Sequence edits to a minibinder directed at an ExbD/TolR family protein

The target was an ExbD/TolR family protein from Acinetobacter baumannii, possibly represented here by a single domain. Its binding site comprised an exposed β-strand edge, a neighbouring helix and the loops around them.

Target sequence: RAARTLVTMPPRPSTPPPTNEKPPEIIDVRIDAAGKVFWNNQQVSDRKALETLFQGVVAKKDQDQIKLKPDQMAEYKNVAMVMATAQRLGVTKIGIVSSN

Starting sequence of the 80-residue binder: SGGERVFWMELRGNDPFVMAYLVQVMQRNNEEVTEEKFSRFVERLEGIDPELLDRLIKAVDEGNNDEVDKALKEIIKLLQ

Backbone model:
Amino acid sequence: RAARTLVTMPPRPSTPPPTNEKPPEIIDVRIDAAGKVFWNNQQVSDRKALETLFQGVVAKKDQDQIKLKPDQMAEYKNVAMVMATAQRLGVTKIGIVSSN
Amino acid sequence: SGGERVFWMELRGNDPFVMAYLVQVMQRNNEEVTEEKFSRFVERLEGIDPELLDRLIKAVDEGNNDEVDKALKEIIKLLQ
């Protein structure tokens, strides 16, 4: 299963037009070999910043899609930290990325 | 095959943590992670002794690479 095309439900015929609610996005969370975390290619400074970013994901009615891209040489403790943070804050699904 | 593949999981319990680690190790070993293999591993993780899964995670947290290799090889053997 690759990256998703986002599809919103059509509005009901008898209701006002849909609100300006933003559709779910696909977010790349990359972890490099040194354990640095990147959110859509922008480095995340610390754990608190990462928590704030995940809180934005879970605040949407349809959560953003998290694609986790750990470097194959990243120490697992750094990968586990990111996943545990997401899980604790209520992220319900994760996409694990593999390169062949 | 080429390119990236994305394996979607519910982020619940320990299974996604184990699978993320398995994918890292398979990539280090230049092994292809197919959808069929990934799904088979996930399905079988539910039948694995929880103590073995705890051994792997503990060994990773402690940086005990020899124990990581042992636990992972045992898990992979059981997933086949």

All structures and effects on binding were computed rather than measured, and may be in error.

In the starting model, binder Arg5, Phe7 and Met9 formed backbone hydrogen bonds with target Ser98, Ile96 and Ile94, respectively, pairing the two strands. The binder's first helix lay alongside, against target Tyr76 and Met83. Each mutant was built from the best design so far, and its edits were carried forward only where stated.

1. Predicted binding by the F17H, A20M and Y21E mutant fell far short of that of the starting design. In the binder's first helix, Phe17 had rested against target Ala80, Met83, Ala84 and Gln87, Ala20 against target Met83, and Tyr21 against target Tyr76. The mutant could not be placed reliably. Added polarity or crowding may have suited this largely nonpolar surface poorly, although the edits were not tested separately.

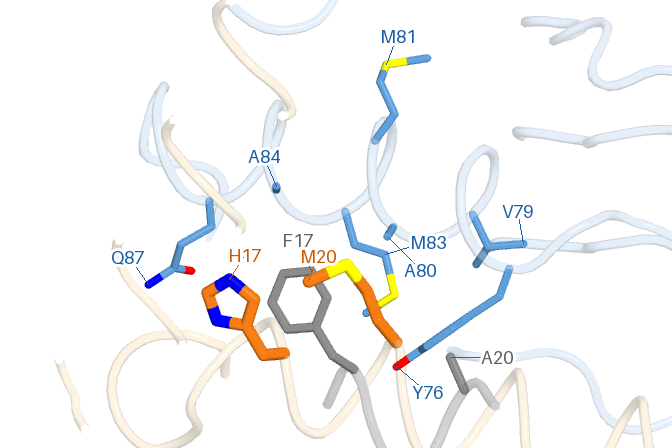
F17H and A20M are shown with old side chains in gray, new ones in orange and target residues, including Tyr76, Ala80, Met83 and Gln87, in blue. Dashes in these pictures mark polar contacts in a single prediction; the description keeps to bonds found in a majority of the models.

2. Introducing G3S and L11N gave much looser predicted binding. Binder Leu11 had nestled among target Ala86, Gln87, Val91, Lys93 and Ile94, whereas Asn11 made no lasting contact. Binder Ser3 also lacked the backbone hydrogen bond that glycine had made with target Asn100. A polar amide was probably a poor substitute for leucine in that pocket, but either loss could have mattered.

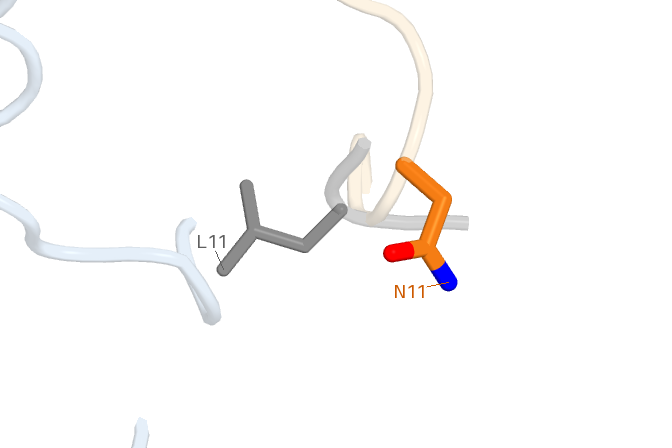
L11N is shown with the old binder laid onto the new pose and no target residue within drawing range.

3. When the binder was modified through L11E, V18A and V60Y, its predicted affinity fell sharply. No dependable model of the complex emerged. Binder Val18 had only grazed target Tyr76, and binder Val60 had made no consistent contact. Suspicion therefore fell on the carboxylate at binder position 11, which would be costly to bury, though the other edits might have disturbed the binder's fold.

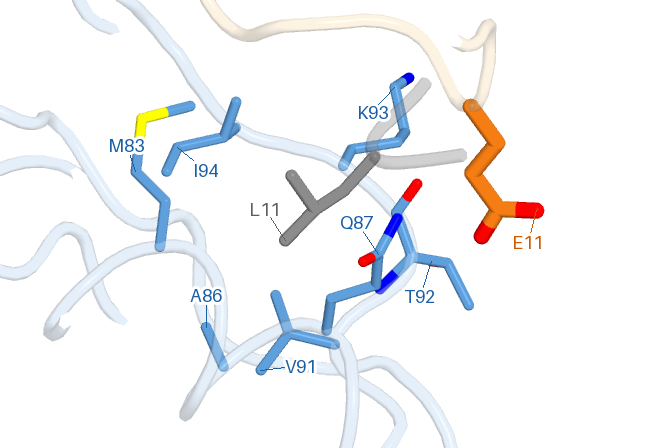
L11E is shown near target Ala86, Gln87, Val91 and Ile94, with the mutant laid onto the earlier design's pose.

4. Modelled binding by the E10Y and G13A mutant lagged far behind that of the starting design. At binder position 10, tyrosine, like glutamate, merely brushed target Thr92 and Lys93. Binder Ala13 lost glycine's backbone hydrogen bond to target Gln87, and the binder shifted, drawing its Phe17 and Ala20 off target Met83. Glycine may have allowed a loop conformation less accessible to alanine.

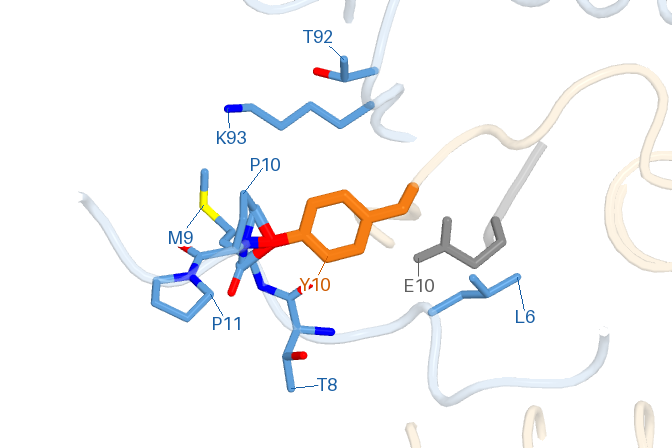
E10Y is shown with target residues including Thr92 and Lys93.

5. With Y21W and F38W, binding was predicted to loosen greatly. Binder Trp21 met target Tyr76 as tyrosine had, while binder position 38 lost a marginal contact with target Ile96. Despite some new contacts elsewhere, binder Val6, Phe17 and Val23 parted from target Lys67, Met83 and Ser98, respectively. The larger rings may have altered how the binder's helices and strand fitted together.

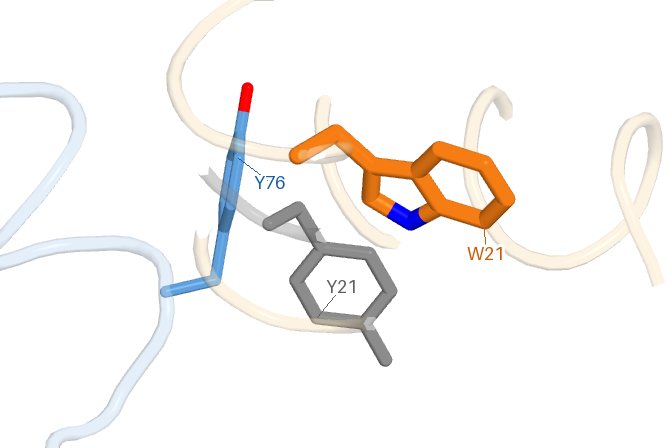
Y21W is shown beside target Tyr76.

6. The edits G3V and L79I raised the binder's predicted affinity. Binder Val3 kept the backbone hydrogen bond with target Asn100, and binder position 79 had no stable target contact before or after. The contacts thus did not explain the gain, although valine might have stiffened the approach to the binder's strand. Both edits were carried forward.

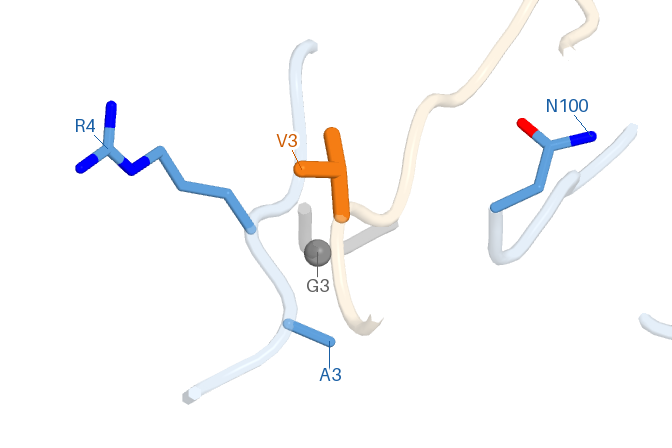
G3V is shown with target Ala3, Arg4 and Asn100.

7. Computed binding by the Q27N, V33A and F38W mutant trailed that of the best design so far by a wide margin. Binder Asn27 stayed against target Gln72 and added hydrogen bonds there and to target Pro70. However, binder Ala33 lost most of valine's packing against target Ser98 and its backbone bond to target Asn100. The pose shifted, and binder Phe17 left target Met83, as in the earlier mutant containing F38W, suggesting an indirect effect of that tryptophan.

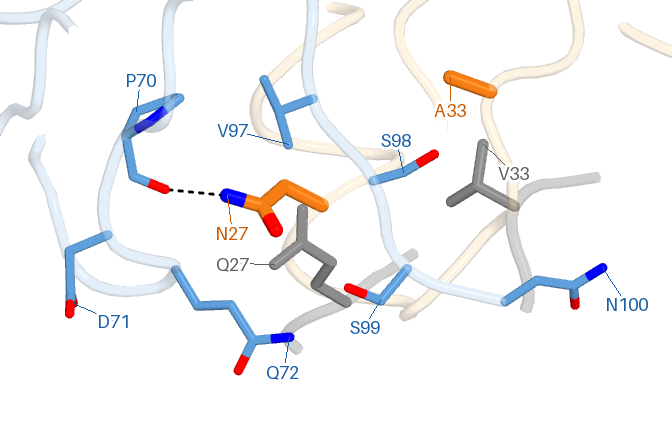
Q27N and V33A are shown with target Pro70, Gln72, Ser98 and Asn100.

8. Introducing M9T, E10T and L11S produced far weaker modelled binding. Binder Thr9 preserved the backbone pairing with target Ile94, but binder Thr10 lost the contact with target Lys93 that glutamate made in the best design so far. Binder Ser11 only skimmed target Gln87 and no longer bonded to target Thr92. Serine was probably too small and polar to fill the space leucine had occupied.

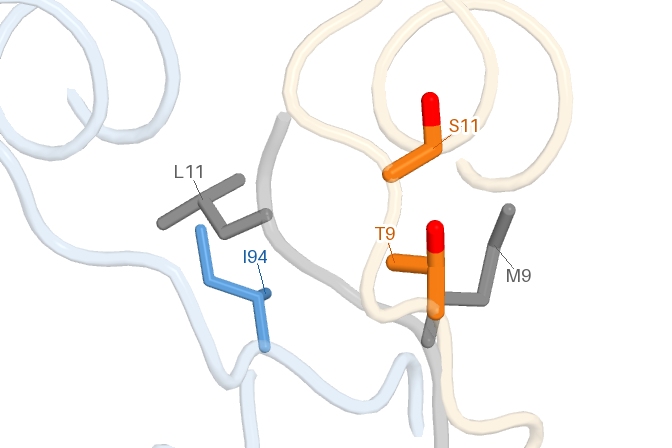
L11S and M9T are shown near target Ile94, with the old binder laid onto the new pose.

9. After modification through G2T, R28L and N65F, expected affinity dropped steeply. Binder Arg28 had lain against target Gln72 and Met73 and hydrogen-bonded to the backbone of the former. Leucine, shorter and without a side-chain donor, kept none of this. Binder Thr2 made no sustained contact, and binder Phe65 reached target Met81 in a shifted pose. That new packing apparently did not offset the losses.

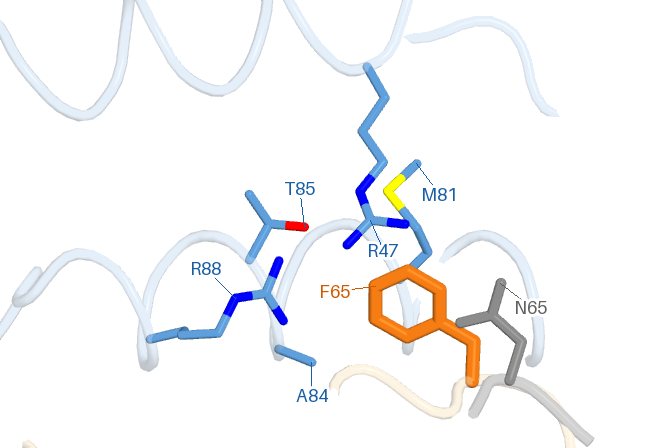
N65F is shown with target Met81, Ala84, Thr85 and Arg88, with the old binder laid onto the new pose.

10. Predicted binding by the Q24R, E31S and E32L mutant was far below that of the best design so far. Binder Gln24 had bridged the backbones of target Asp71 and Ala74, whereas arginine bridged target Gln72 and Ala74. Neither edited loop residue engaged the target, so the backbone bond from binder position 31 to target Asn100 disappeared. Binder Phe17 again lost target Met83, perhaps because the longer arginine unsettled the helix.

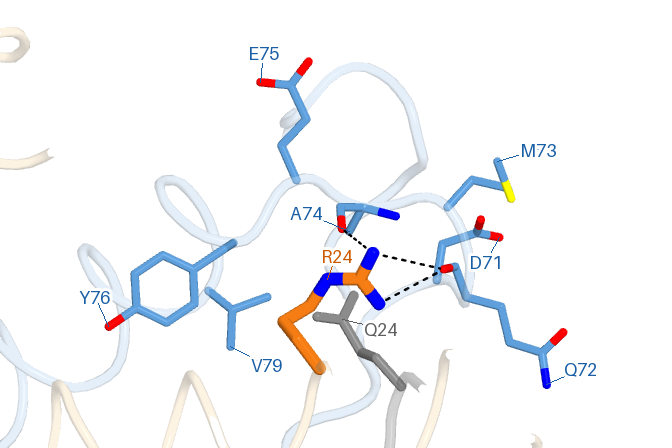
Q24R is shown with target Asp71, Gln72, Met73 and Ala74.

11. With E4Q, A20R and N65H in place, computed binding was much looser. No reliable pose was obtained. Binder Glu4 had formed a salt bridge with target Lys69, which neutral glutamine could not reproduce, while binder Asn65 had scarcely reached target Lys77. A plausible further cause was the long, charged arginine at binder position 20, where alanine had fitted against target Met83.

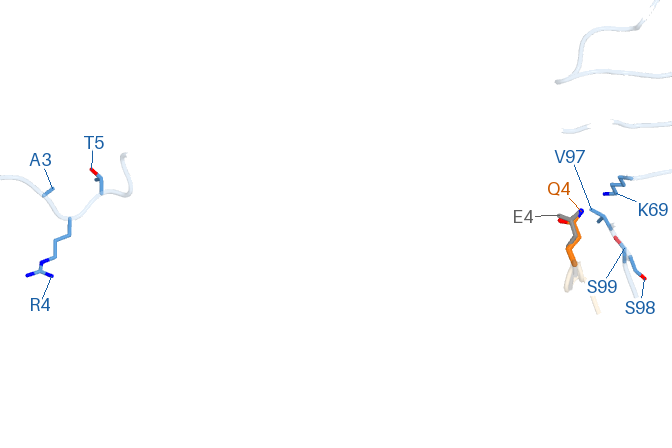
E4Q is shown with target Lys69, Val97 and Ser98.

12. Through L11F, Q27E and V68T, the binder's predicted affinity rose. Binder Phe11 kept the backbone bonds to target Gln87 and Thr92 and the packing against target Val91 and Ile94, while exchanging target Ala86 and Lys93 for Met83. Binder Glu27 remained against target Gln72 and gained a salt bridge with target Lys69 and hydrogen bonds to target Ser98 and Ser99. Binder Thr68 touched target Tyr76, as valine had. Fuller packing and complementary charge may both have contributed, and all three edits were carried forward.

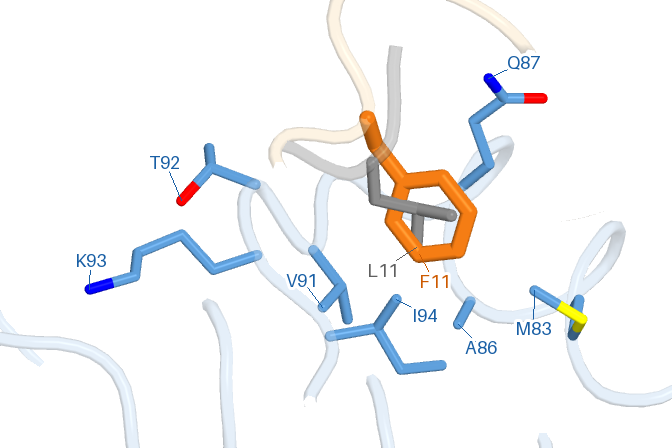
L11F is shown among target Met83, Gln87, Val91, Thr92 and Ile94.

13. Modelled binding by the V6T and F11L mutant was far weaker than that of the best design so far. Binder Thr6 retained target Lys67 and Gly95 but lost target Val97, and the restored binder Leu11 did not reach target Met83. The pose also moved. Both edits reduced nonpolar packing at their own positions, so either could have been responsible.

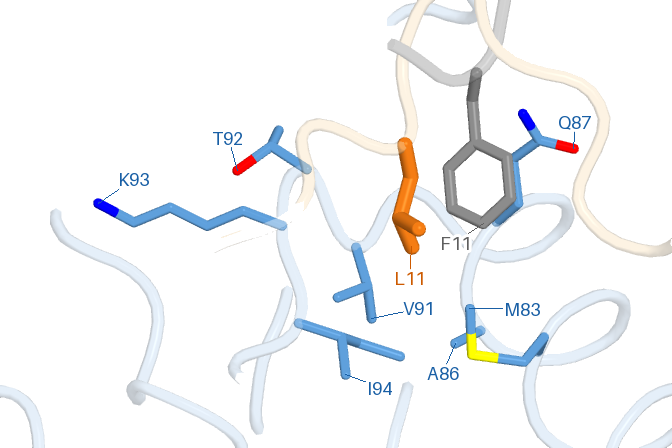
F11L is shown with target Met83, Gln87, Val91 and Ile94, with the old binder laid onto the new pose.

14. Introducing E4A, E31Y and E32Q loosened predicted binding severely. Binder Glu4 had rested on target Val97, binder Glu31 had bonded through its backbone to target Asn100, and binder Glu32 had been peripheral. The mutant's placement was too uncertain for contacts to explain the result. Removing three negative charges might have weakened attraction to the site's lysines or destabilised the binder.

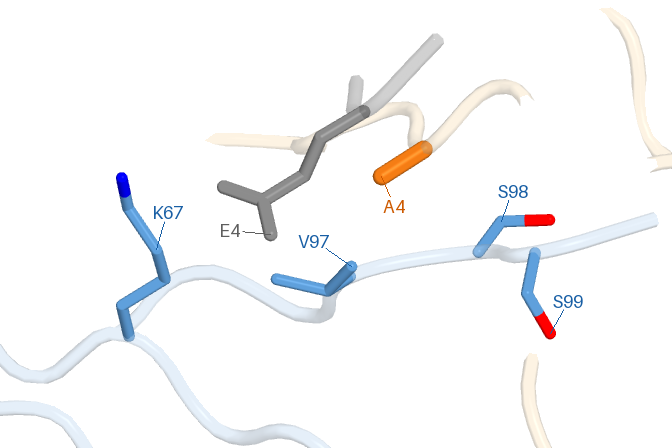
E4A is shown with target Lys67, Val97, Ser98 and Ser99.

15. When the binder received R5K, F11L and E32N, its computed affinity fell greatly. Binder Lys5 preserved the backbone pairing with target Ser98, and binder Asn32 stayed marginal. Binder Leu11 lacked both phenylalanine's contact with target Met83 and its backbone bond to target Gln87. This second decline on restoring leucine strengthened the case for phenylalanine, without isolating its effect.

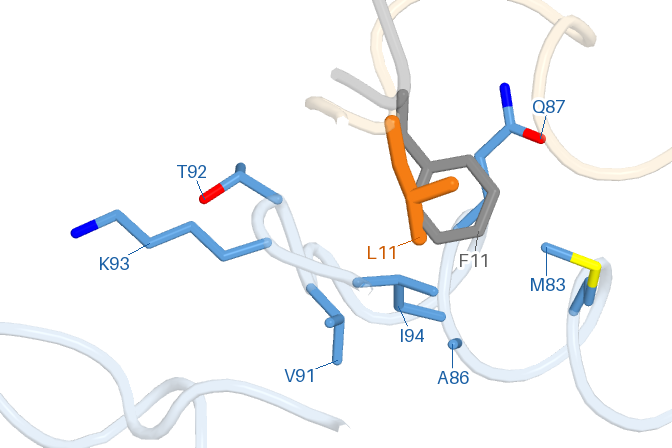
F11L is shown among target Met83, Gln87, Val91, Thr92 and Ile94.

16. Expected binding by the E4T, F11H and R28Y mutant fell far behind that of the best design so far. No credible bound arrangement was found. The edits replaced the binder side chains that had met target Val97, the pocket around target Ile94 and the loop at target Gln72, respectively. Histidine's polar ring probably suited the pocket poorly, but its share of the loss was unresolved.

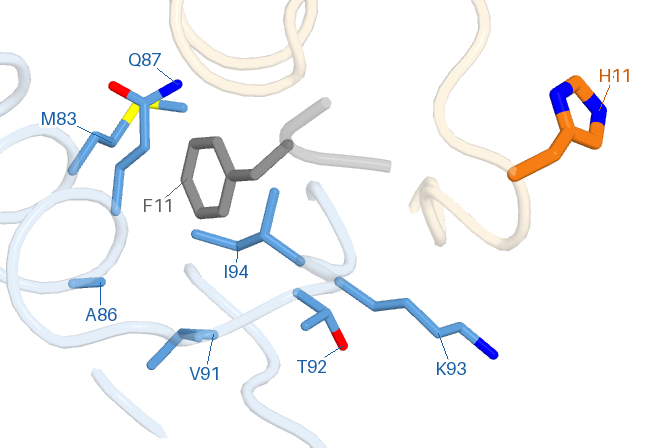
F11H is shown near target Met83, Gln87, Val91 and Ile94, with the mutant laid onto the earlier design's pose.

The best design overall was mutant 12, which carried G3V, L11F, Q27E, V68T and L79I. It had a confidently modelled interface and was predicted to bind far better than the starting design.

Final sequence: SGVERVFWMEFRGNDPFVMAYLVQVMERNNEEVTEEKFSRFVERLEGIDPELLDRLIKAVDEGNNDETDKALKEIIKLIQ

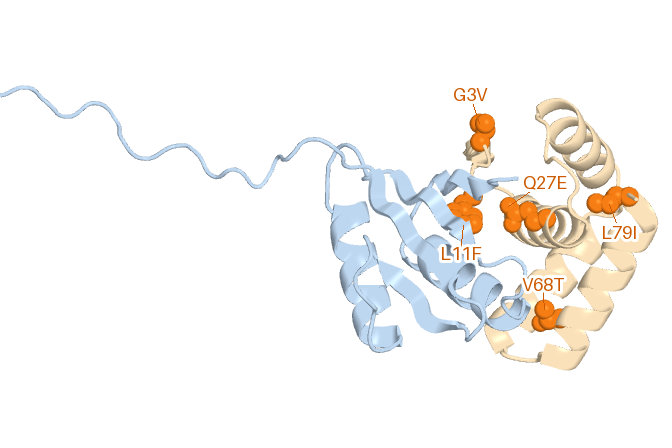
The final complex is shown with the target in pale blue, the binder in pale orange and side chains that differ from the start as orange spheres.

Taken together, the predictions favoured a binder strand paired with target Ile94, Ile96 and Ser98, with binder Val6 and Trp8 covering the adjoining sheet. They favoured a large hydrophobic residue at binder position 11, preferably phenylalanine, between the target's helix and strand. Along the binder's first helix, the preferred pattern was aromatic residues at 17 and 21 and a small one at 20, facing target Met83 and Tyr76. Further along, it was binder Gln24 and Arg28 donating hydrogen bonds to the target's loop backbone, and an acidic residue at binder position 27 opposite target Lys69.

The predictions disfavoured mutants with polar residues at binder position 11, added bulk at 20 or 38, or loss of the binder's Gly13, Arg28 or glutamates at 4 and 31. Because every mutant combined several edits, these preferences remained inferences, with the need for a hydrophobic side chain at binder position 11 the best supported.